Edits to an antibody Fv against ribosomal protein eL20

The target is the large ribosomal subunit protein eL20 from the Asgard group of archaea, or possibly one domain of it. The binder is an antibody Fv, numbered sequentially along each chain.

Target sequence: MSSKIWRASGAYTKKKRTFTFSRELLGEKEAHIREKILSELGSRHRVKRKEISITEIKEIKPEEVTDLDLRKVLGLETEF

Starting design: VH: EVTLKESGPALVKPTQTLTLTCTFSGFSLSTAGVAVGWIRQPPGKALEWLANIDDEDDKYYNPSLKNRLTISKDTSKNQVVLTMTNMDPVDTATYYCARDYNAKFSVWGQGTMVTVSS VL: DIQMTQSPSSLSASVGDRVTITCLASEDIGLALAWYQQKPGKAPKLLIYAPNKLDSGVPSRFSGSGSGTDYTLTISSLQPEDFATYYCQQSLGNLVTFGGGTKVEIK

Computed backbone of the complex, before any changes:
């Protein structure tokens, strides 16, 4: 019923520079998170899927969430 | 339980083509993000990556060996095949296959020793 | 083509010693680094990935750190079963390179 909370991280190369990413997302399955990450990086940064190295996709607890927009969605108190 | 096992000849003559098969169980190469890779290790020397093949049939090769390597899969048989041409005595090594997921080789086969000599 | 320079190539240490092994990448590899342990006659075993996450069942005396081009594996208190060769591995862009290995011998 309810989506799980995930953190996905990794790296990609664009124009000979290396960029890292860490995203916190809602989703039901790891495969859905993987596809969402690959699609977003491809669309937003124009990086080919084969240029993306996902190093971890892990389910996390609500108290581990750091993304401010996601904390609001989950009803967590935001601190300054 | 995830397992992988390498099979192929133990002895190959110089110039011949080596064909190795990795047979695995406990996972599917149709699963998003999964790959199978080949790594070799000459006796007493470091690990050397050879090739990967993933769920989308994308193939990745060690650039220094790319001309000599072909990797393929048969998802229905849970097999990955590596072909390496023009074998030489320096290619004598233990050859491993391993499951790659999220940029790491989490499960390895036991390896198979291939000797290249006259 | 990313090269991994691993040092030292070998070391000897006593049980209980703190051991540090270094890998240097020729380019920024971000989070795409893993460490493996290999005992004689056995296949390598994953220890650490991403570069500071322990694989399931790995003792907490093992830790990884680093970013960019510089990475370390630390064994906080060496045990007799830690006699092995250790390898780092980068996998940026789905191309893989291993370091040259570090043989750890226990006195």
């Amino acid at each position: 019923m309810s989506s799980k909370i995930w953190r996905a991280s990794g790296a990609y190369t664009k124009k000979k520079r290396t960029f890292t990413f860490s995203r916190e997302l809602l989703g039901e399955k790891e495969a859905h998170i993987r596809e969402k990450i690959l699609s977003e990086l491809g669309s937003r940064h124009r990086v080919k899927r084969k240029e993306i190295s996902i190093t971890e996709i892990k389910e996390i607890k609500p108290e581990e969430v750091t993304d401010l927009d996601l904390r609001k969605v989950l009803g967590l108190e935001t601190e300054f | 339980e995830v397992t992988l096992k390498e099979s192929g000849p133990a002895l190959v003559k110089p110039t011949q083509t080596l064909t190795l098969t990795c047979t695995f169980s406990g996972f599917s190469l149709s699963t998003a993000g999964v790959a199978v890779g080949w790594i070799r290790q000459p006796p007493g020397k470091a690990l050397e990556w050879l090739a990967n093949i993933d769920d989308e049939d994308d193939k990745y090769y060690n650039p220094s060996l790319k001309n000599r390597l072909t990797i393929s899969k048969d998802t229905s048989k849970n097999q990955v095949v590596l072909t390496m041409t023009n074998m030489d005595p320096v290619d004598t090594a233990t050859y491993y296959c391993a499951r790659d997921y999220n940029a790491k080789f989490s499960v390895w086969g036991q390896g198979t020793m291939v000797t290249v000599s006259s | 083509d990313i090269q991994m320079t691993q040092s030292p190539s070998s070391l000897s240490a006593s049980v209980g010693d703190r051991v540090t092994i270094t890998c240097l990448a020729s380019e920024d590899i971000g989070l795409a680094l893993a460490w493996y342990q290999q005992k004689p006659g056995k296949a390598p075993k994953l220890l650490i990935y991403a570069p500071n996450k322990l694989d399931s069942g790995v003792p907490s005396r093992f830790s990884g750190s680093g970013s960019g081009t510089d990475y370390t594996l630390t064994i906080s208190s060496l045990q007799p079963e830690d006699f092995a060769t250790y390898y780092c591995q980068q996998s940026l862009g789905n191309l893989v390179t291993f370091g040259g290995g570090t043989k750890v011998e226990i006195k």

The site includes strand residues A11, T18, T20 and S53 to E56 of the target, along with its charged helical residues E30, R34 and K50. Binder residues are always marked heavy or light. All structures and effects on binding here come from computation, and none is measured.

Trial 1 pairs light S91G with light L92M. The serine's backbone hydrogen-bonds to target S53, and the leucine rests against target A11 and T18. According to the model, the pair likely diminishes binding greatly. No reliable pose emerges. Glycine may loosen the loop, or methionine may fit poorly, but the two effects cannot be separated.

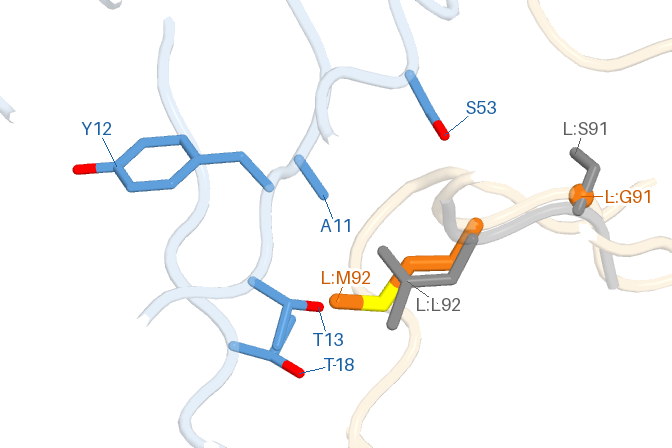
Light S91G and L92M are laid onto the template's pose near target A11, T18 and S53, with old side chains gray, new ones orange and target residues blue. Here and below, any dashes link polar atoms that lie close in one sampled model; some don't hold up in repeat predictions, and the text doesn't count them.

Trial 2 combines heavy K104P and light L31I. The lysine grazes target T55, while the leucine lies against target G10 and T20. Engineered into the template, these edits are predicted to loosen binding sharply. The complex cannot be modelled with confidence. Proline could distort the heavy CDR3 backbone, although either edit might be responsible.

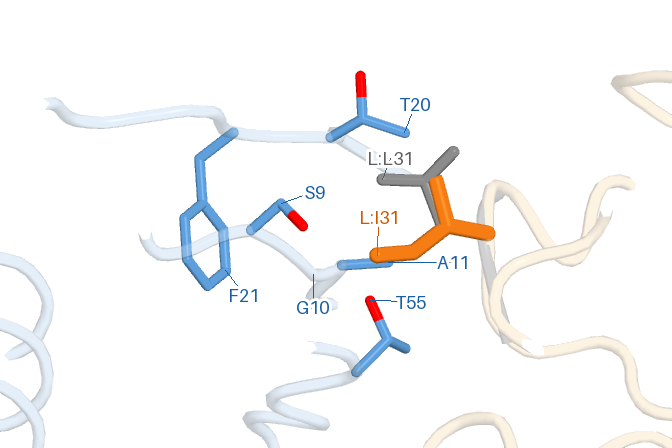
Light L31I is laid onto the template's pose beside target G10, T20 and T55.

Trial 3 makes light G30Y, at a glycine that skims target A11, T18 and T20. The edit is a large predicted loss for binding. There is no dependable pose to inspect, but the position probably lacks room for a ring or needs glycine's backbone freedom.

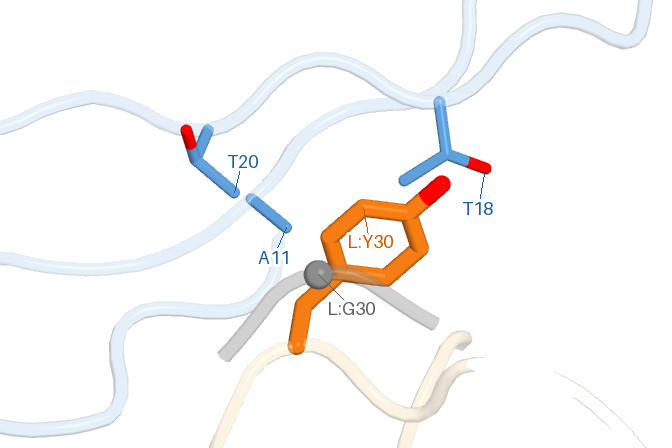
Light G30Y is shown with target A11, T18 and T20.

Trial 4 joins light Y49N to light G93S. The framework tyrosine leans on target E56, and the glycine's backbone hydrogen-bonds to target S53. Swapping in both is expected to leave a far weaker binder. The model finds no convincing arrangement, perhaps because the ring is missed or because serine crowds a close backbone approach.

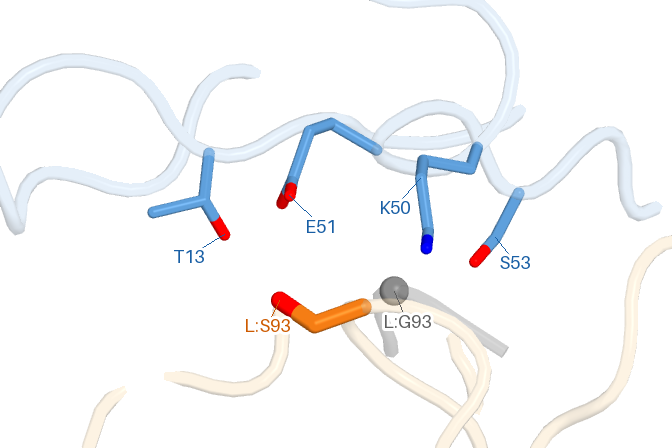
Light G93S is laid onto the template's pose near target T13, K50 and S53.

Trial 5 introduces heavy K104R and light N94H. The lysine only brushes target T55, and the asparagine hydrogen-bonds to the backbone of target K50. Placed in the template, the pair shifts predicted binding favorably, and both edits are carried forward. The arginine bonds to the backbone of target T55, while the histidine lies against target K50 and bonds to the backbone of target I52. Together these seem to outweigh packing lost at target G10, A11 and E56.

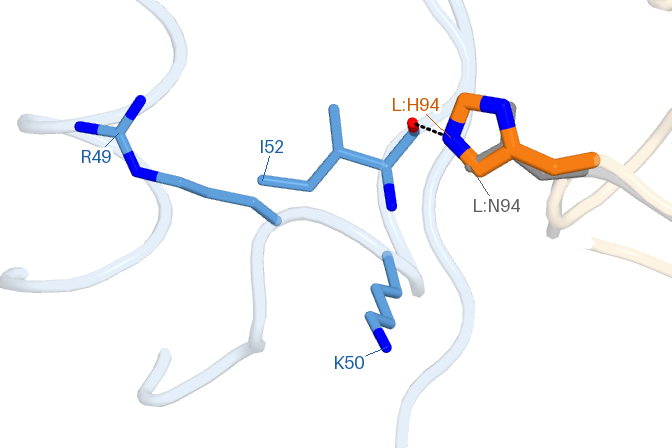
Light N94H is shown with target R49, K50 and I52.

Trial 6 is heavy N102L. The asparagine hydrogen-bonds to target R34 and touches target I54 and T55. By the model's account, the edit likely has little effect on binding, and it is not kept. Leucine extends the packing to target E56 and I57, but both this position and heavy Y101 let go of target R34. Added packing appears to offset lost hydrogen bonds.

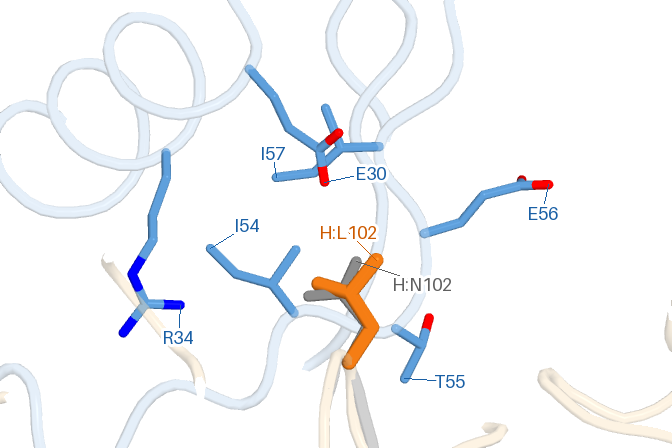
Heavy N102L is shown with target E30, R34 and I54 to I57.

Trial 7 makes heavy D100F and light N52D, at positions with no steady hold on the target. Built into the template, they tighten computed binding, and both stay. Neither new residue makes a lasting contact, but light Y49 and light K53 now settle against target E56. The effect may be indirect, through loop shape, and cannot be assigned to either edit.

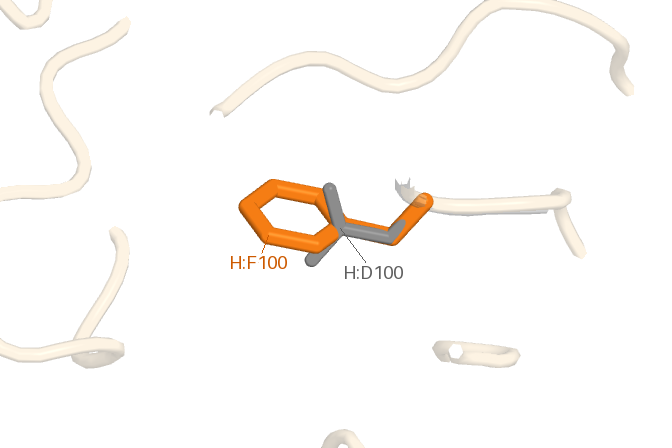
Heavy D100F is shown with no target residue close enough to draw.

Trial 8 tests light L92H with light H94E. The leucine now touches target T13 and T18, and the histidine engages target K50 and I52. The pair is a major loss for modelled binding. No trustworthy pose results. Plausibly, a polar ring replaces leucine's packing poorly, or glutamate cannot supply histidine's flat face and hydrogen-bond donor.

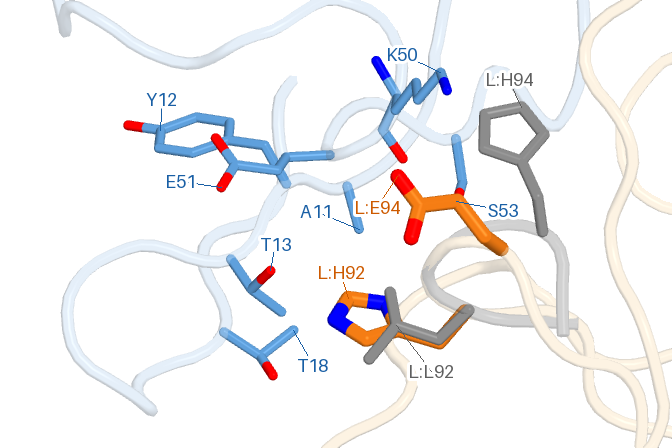
Light L92H and H94E are laid onto the template's pose near target T13, T18, K50 and S53.

Trial 9 changes the same leucine, against target T13 and T18, through light L92F. Swapping it in is predicted to leave a weaker binder, so leucine remains. The ring keeps both contacts and also reaches target A11, Y12 and S53, while light H94 gains a bond to the backbone of target K50. These contacts do not explain the loss, though the rigid ring may strain the fit.

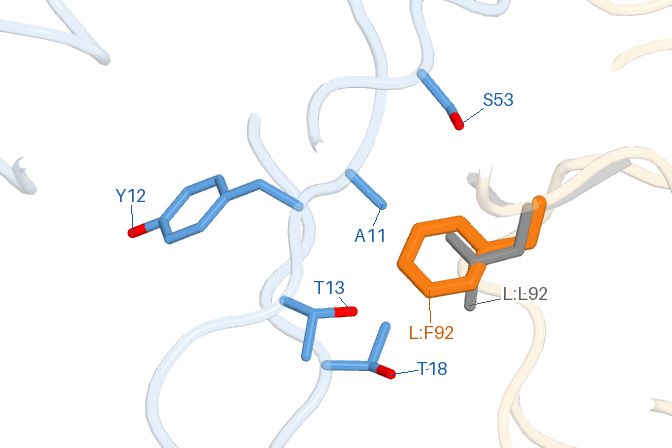
Light L92F is shown with target A11, Y12, T13, T18 and S53.

Trial 10 is light A32V, at an alanine that scarcely reaches target T55. In the template, the edit shifts computed binding favorably and is retained. Valine presses against target S53 and T55, probably filling a small gap with its extra methyl groups. Elsewhere, heavy E56 gains a salt bridge to target R49, which may also contribute.

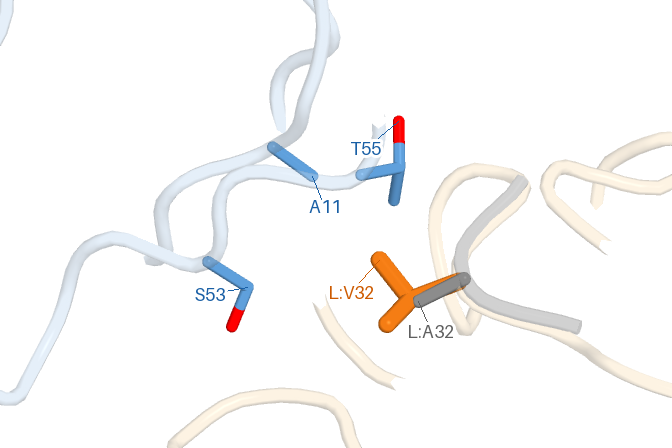
Light A32V is shown with target A11, S53 and T55.

Trial 11 couples light D28Y and light V32T. The aspartate touches target T18 and bonds to it through its own backbone, while the valine meets target S53 and T55. The model indicates that the pair likely diminishes binding. Tyrosine still touches target T18 but lacks the bond, threonine loses target S53, and light L92 leaves target T13. Either the missing bond or a hydroxyl in place of a packing methyl could be costly.

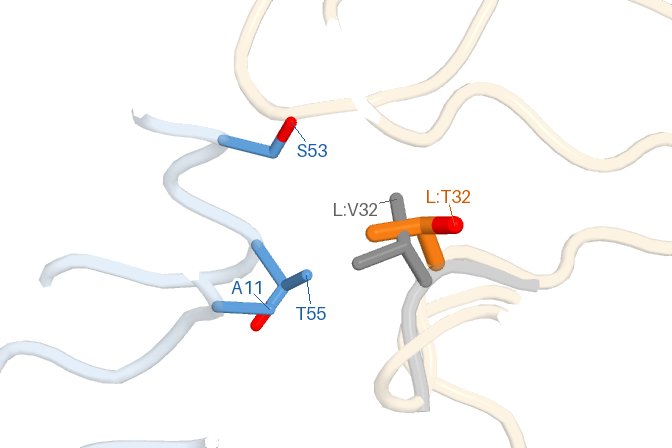
Light V32T is shown with target A11, S53 and T55.

Trial 12 makes light L31I alone, where leucine rests on target T20. Engineered into the template, the edit is predicted to preserve binding, and it is not adopted. Isoleucine adds contacts with target G10 and T55, and light Y49 hydrogen-bonds to target E56, without evident benefit. This tolerance points toward proline as the trouble in trial 2, although the template has since changed.

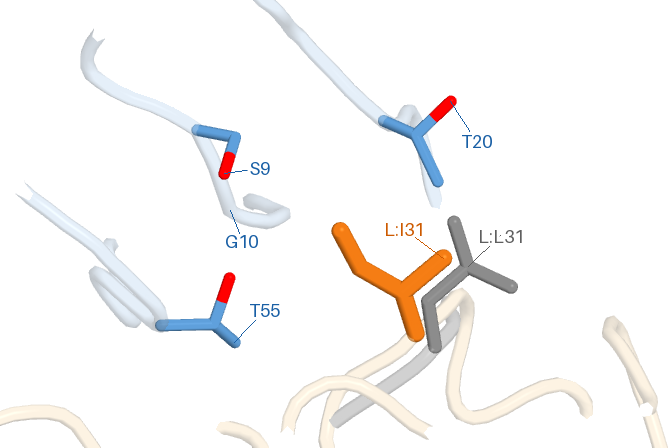
Light L31I is shown with target G10, T20 and T55.

Trial 13 brings together heavy A32E and heavy A103W. The first alanine grazes target R34, and the second sits against target T55. The pair is a severe predicted loss for binding. Glutamate reaches target R34 but also nears the like charge of target E35. Tryptophan covers target I52 to I54 and hydrogen-bonds to target S53, while the salt bridge to target R49 and the packing of heavy Y60 on target K50 disappear. Repulsion and displacement by the bulky ring are both plausible causes.

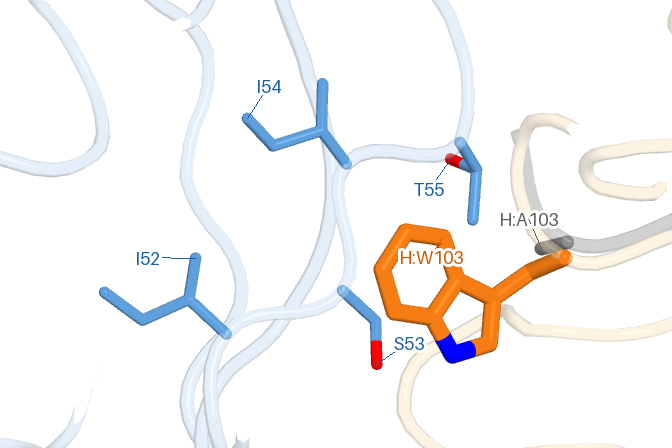
Heavy A103W is shown with target I52, S53, I54 and T55.

Trial 14 uses heavy S106D and light L31N. The serine has no stable target contact, and the leucine touches target T20. Swapping in the pair is expected to leave about as good a binder, and the template stands. Aspartate makes no steady contact, and asparagine only skims target T20 and T55, suggesting that the leucine's packing matters little.

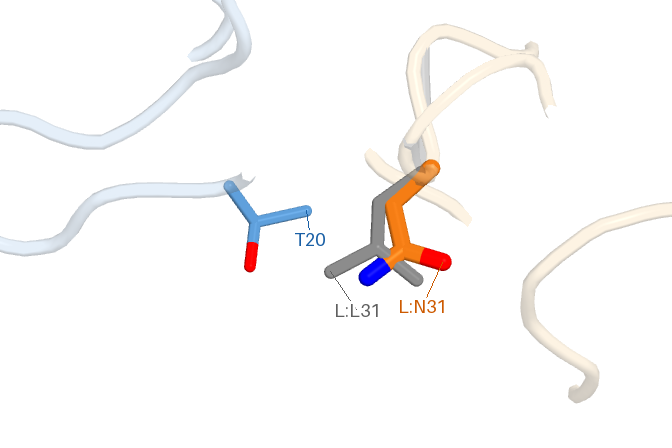
Light L31N is shown with target T20.

Trial 15 is the reversion heavy R104K, at the arginine bonded to the backbone of target T55. Placed in the template, it leaves predicted binding roughly where it was, so arginine stays. Lysine gives up that bond, while light Y49 gains one to target E56. Light N94H therefore seems the likelier source of the gain in trial 5.

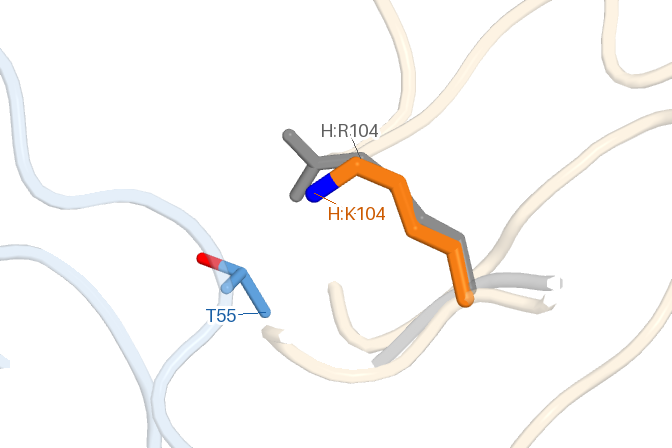
Heavy R104K is shown with target T55.

Trial 16 combines heavy G33N and light Y49F. The glycine brushes target R34, and the tyrosine lies against target E56. From what the model says, the pair likely diminishes binding. Asparagine touches and hydrogen-bonds to target R34, but phenylalanine hardly reaches target T55 and E56. The tyrosine hydroxyl or the glycine's flexibility may be worth more than the new bond.

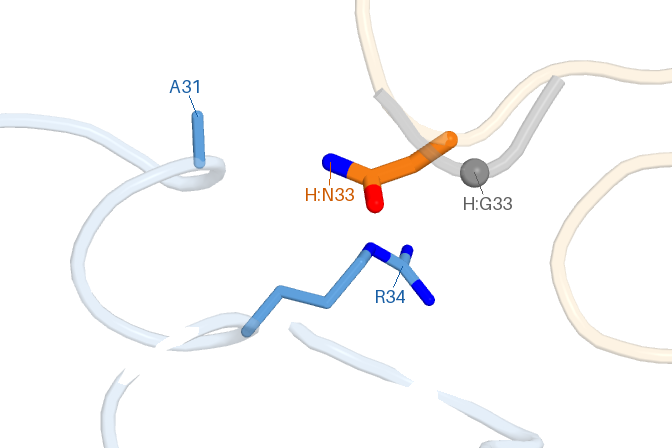
Heavy G33N is shown with target A31 and R34.

The best design overall is the template from trial 10, carrying heavy D100F and K104R with light A32V, N52D and N94H. It is predicted to bind far better than the starting design, through a confidently modelled interface.

Final design: VH: EVTLKESGPALVKPTQTLTLTCTFSGFSLSTAGVAVGWIRQPPGKALEWLANIDDEDDKYYNPSLKNRLTISKDTSKNQVVLTMTNMDPVDTATYYCARFYNARFSVWGQGTMVTVSS VL: DIQMTQSPSSLSASVGDRVTITCLASEDIGLVLAWYQQKPGKAPKLLIYAPDKLDSGVPSRFSGSGSGTDYTLTISSLQPEDFATYYCQQSLGHLVTFGGGTKVEIK

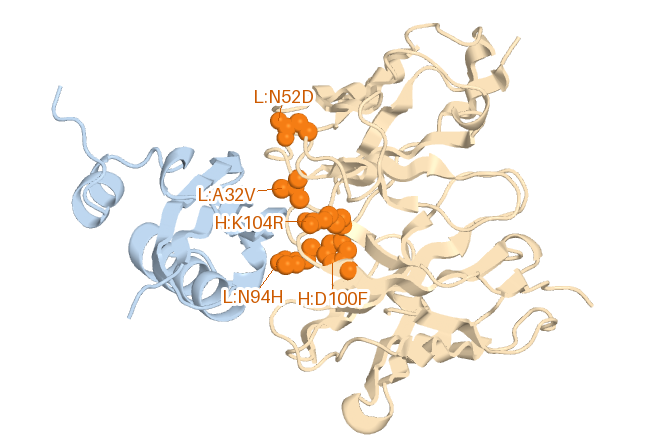
The final complex is shown with the target pale blue, the binder pale orange and side chains that differ from the start as orange spheres.

The predictions favor a binder that fits closely along target K50 to E56. They prefer a compact nonpolar valine at light 32 and, apparently, a histidine at light 94 that can both pack and bond to the target's backbone. Light G93, light Y49 and heavy A103 line the same stretch and seem best retained, though each is changed only alongside another edit. Leucine is preferred at light 92, against target T13 and T18. On the helices, heavy Y101 and heavy N102 supply hydrogen bonds, and heavy E56 pairs with target R49. Heavy F100 and light D52 appear to help as a pair without direct contact, while light 31, heavy 102 and heavy 104 allow some variation.

The predictions disfavor aromatic rings at light 30 and light 92. Less certainly, they argue against proline at heavy 104, bulk at heavy 103 and negative charge near target E35. Above all, they favor modest filling of gaps over larger side chains that simply touch more of the target.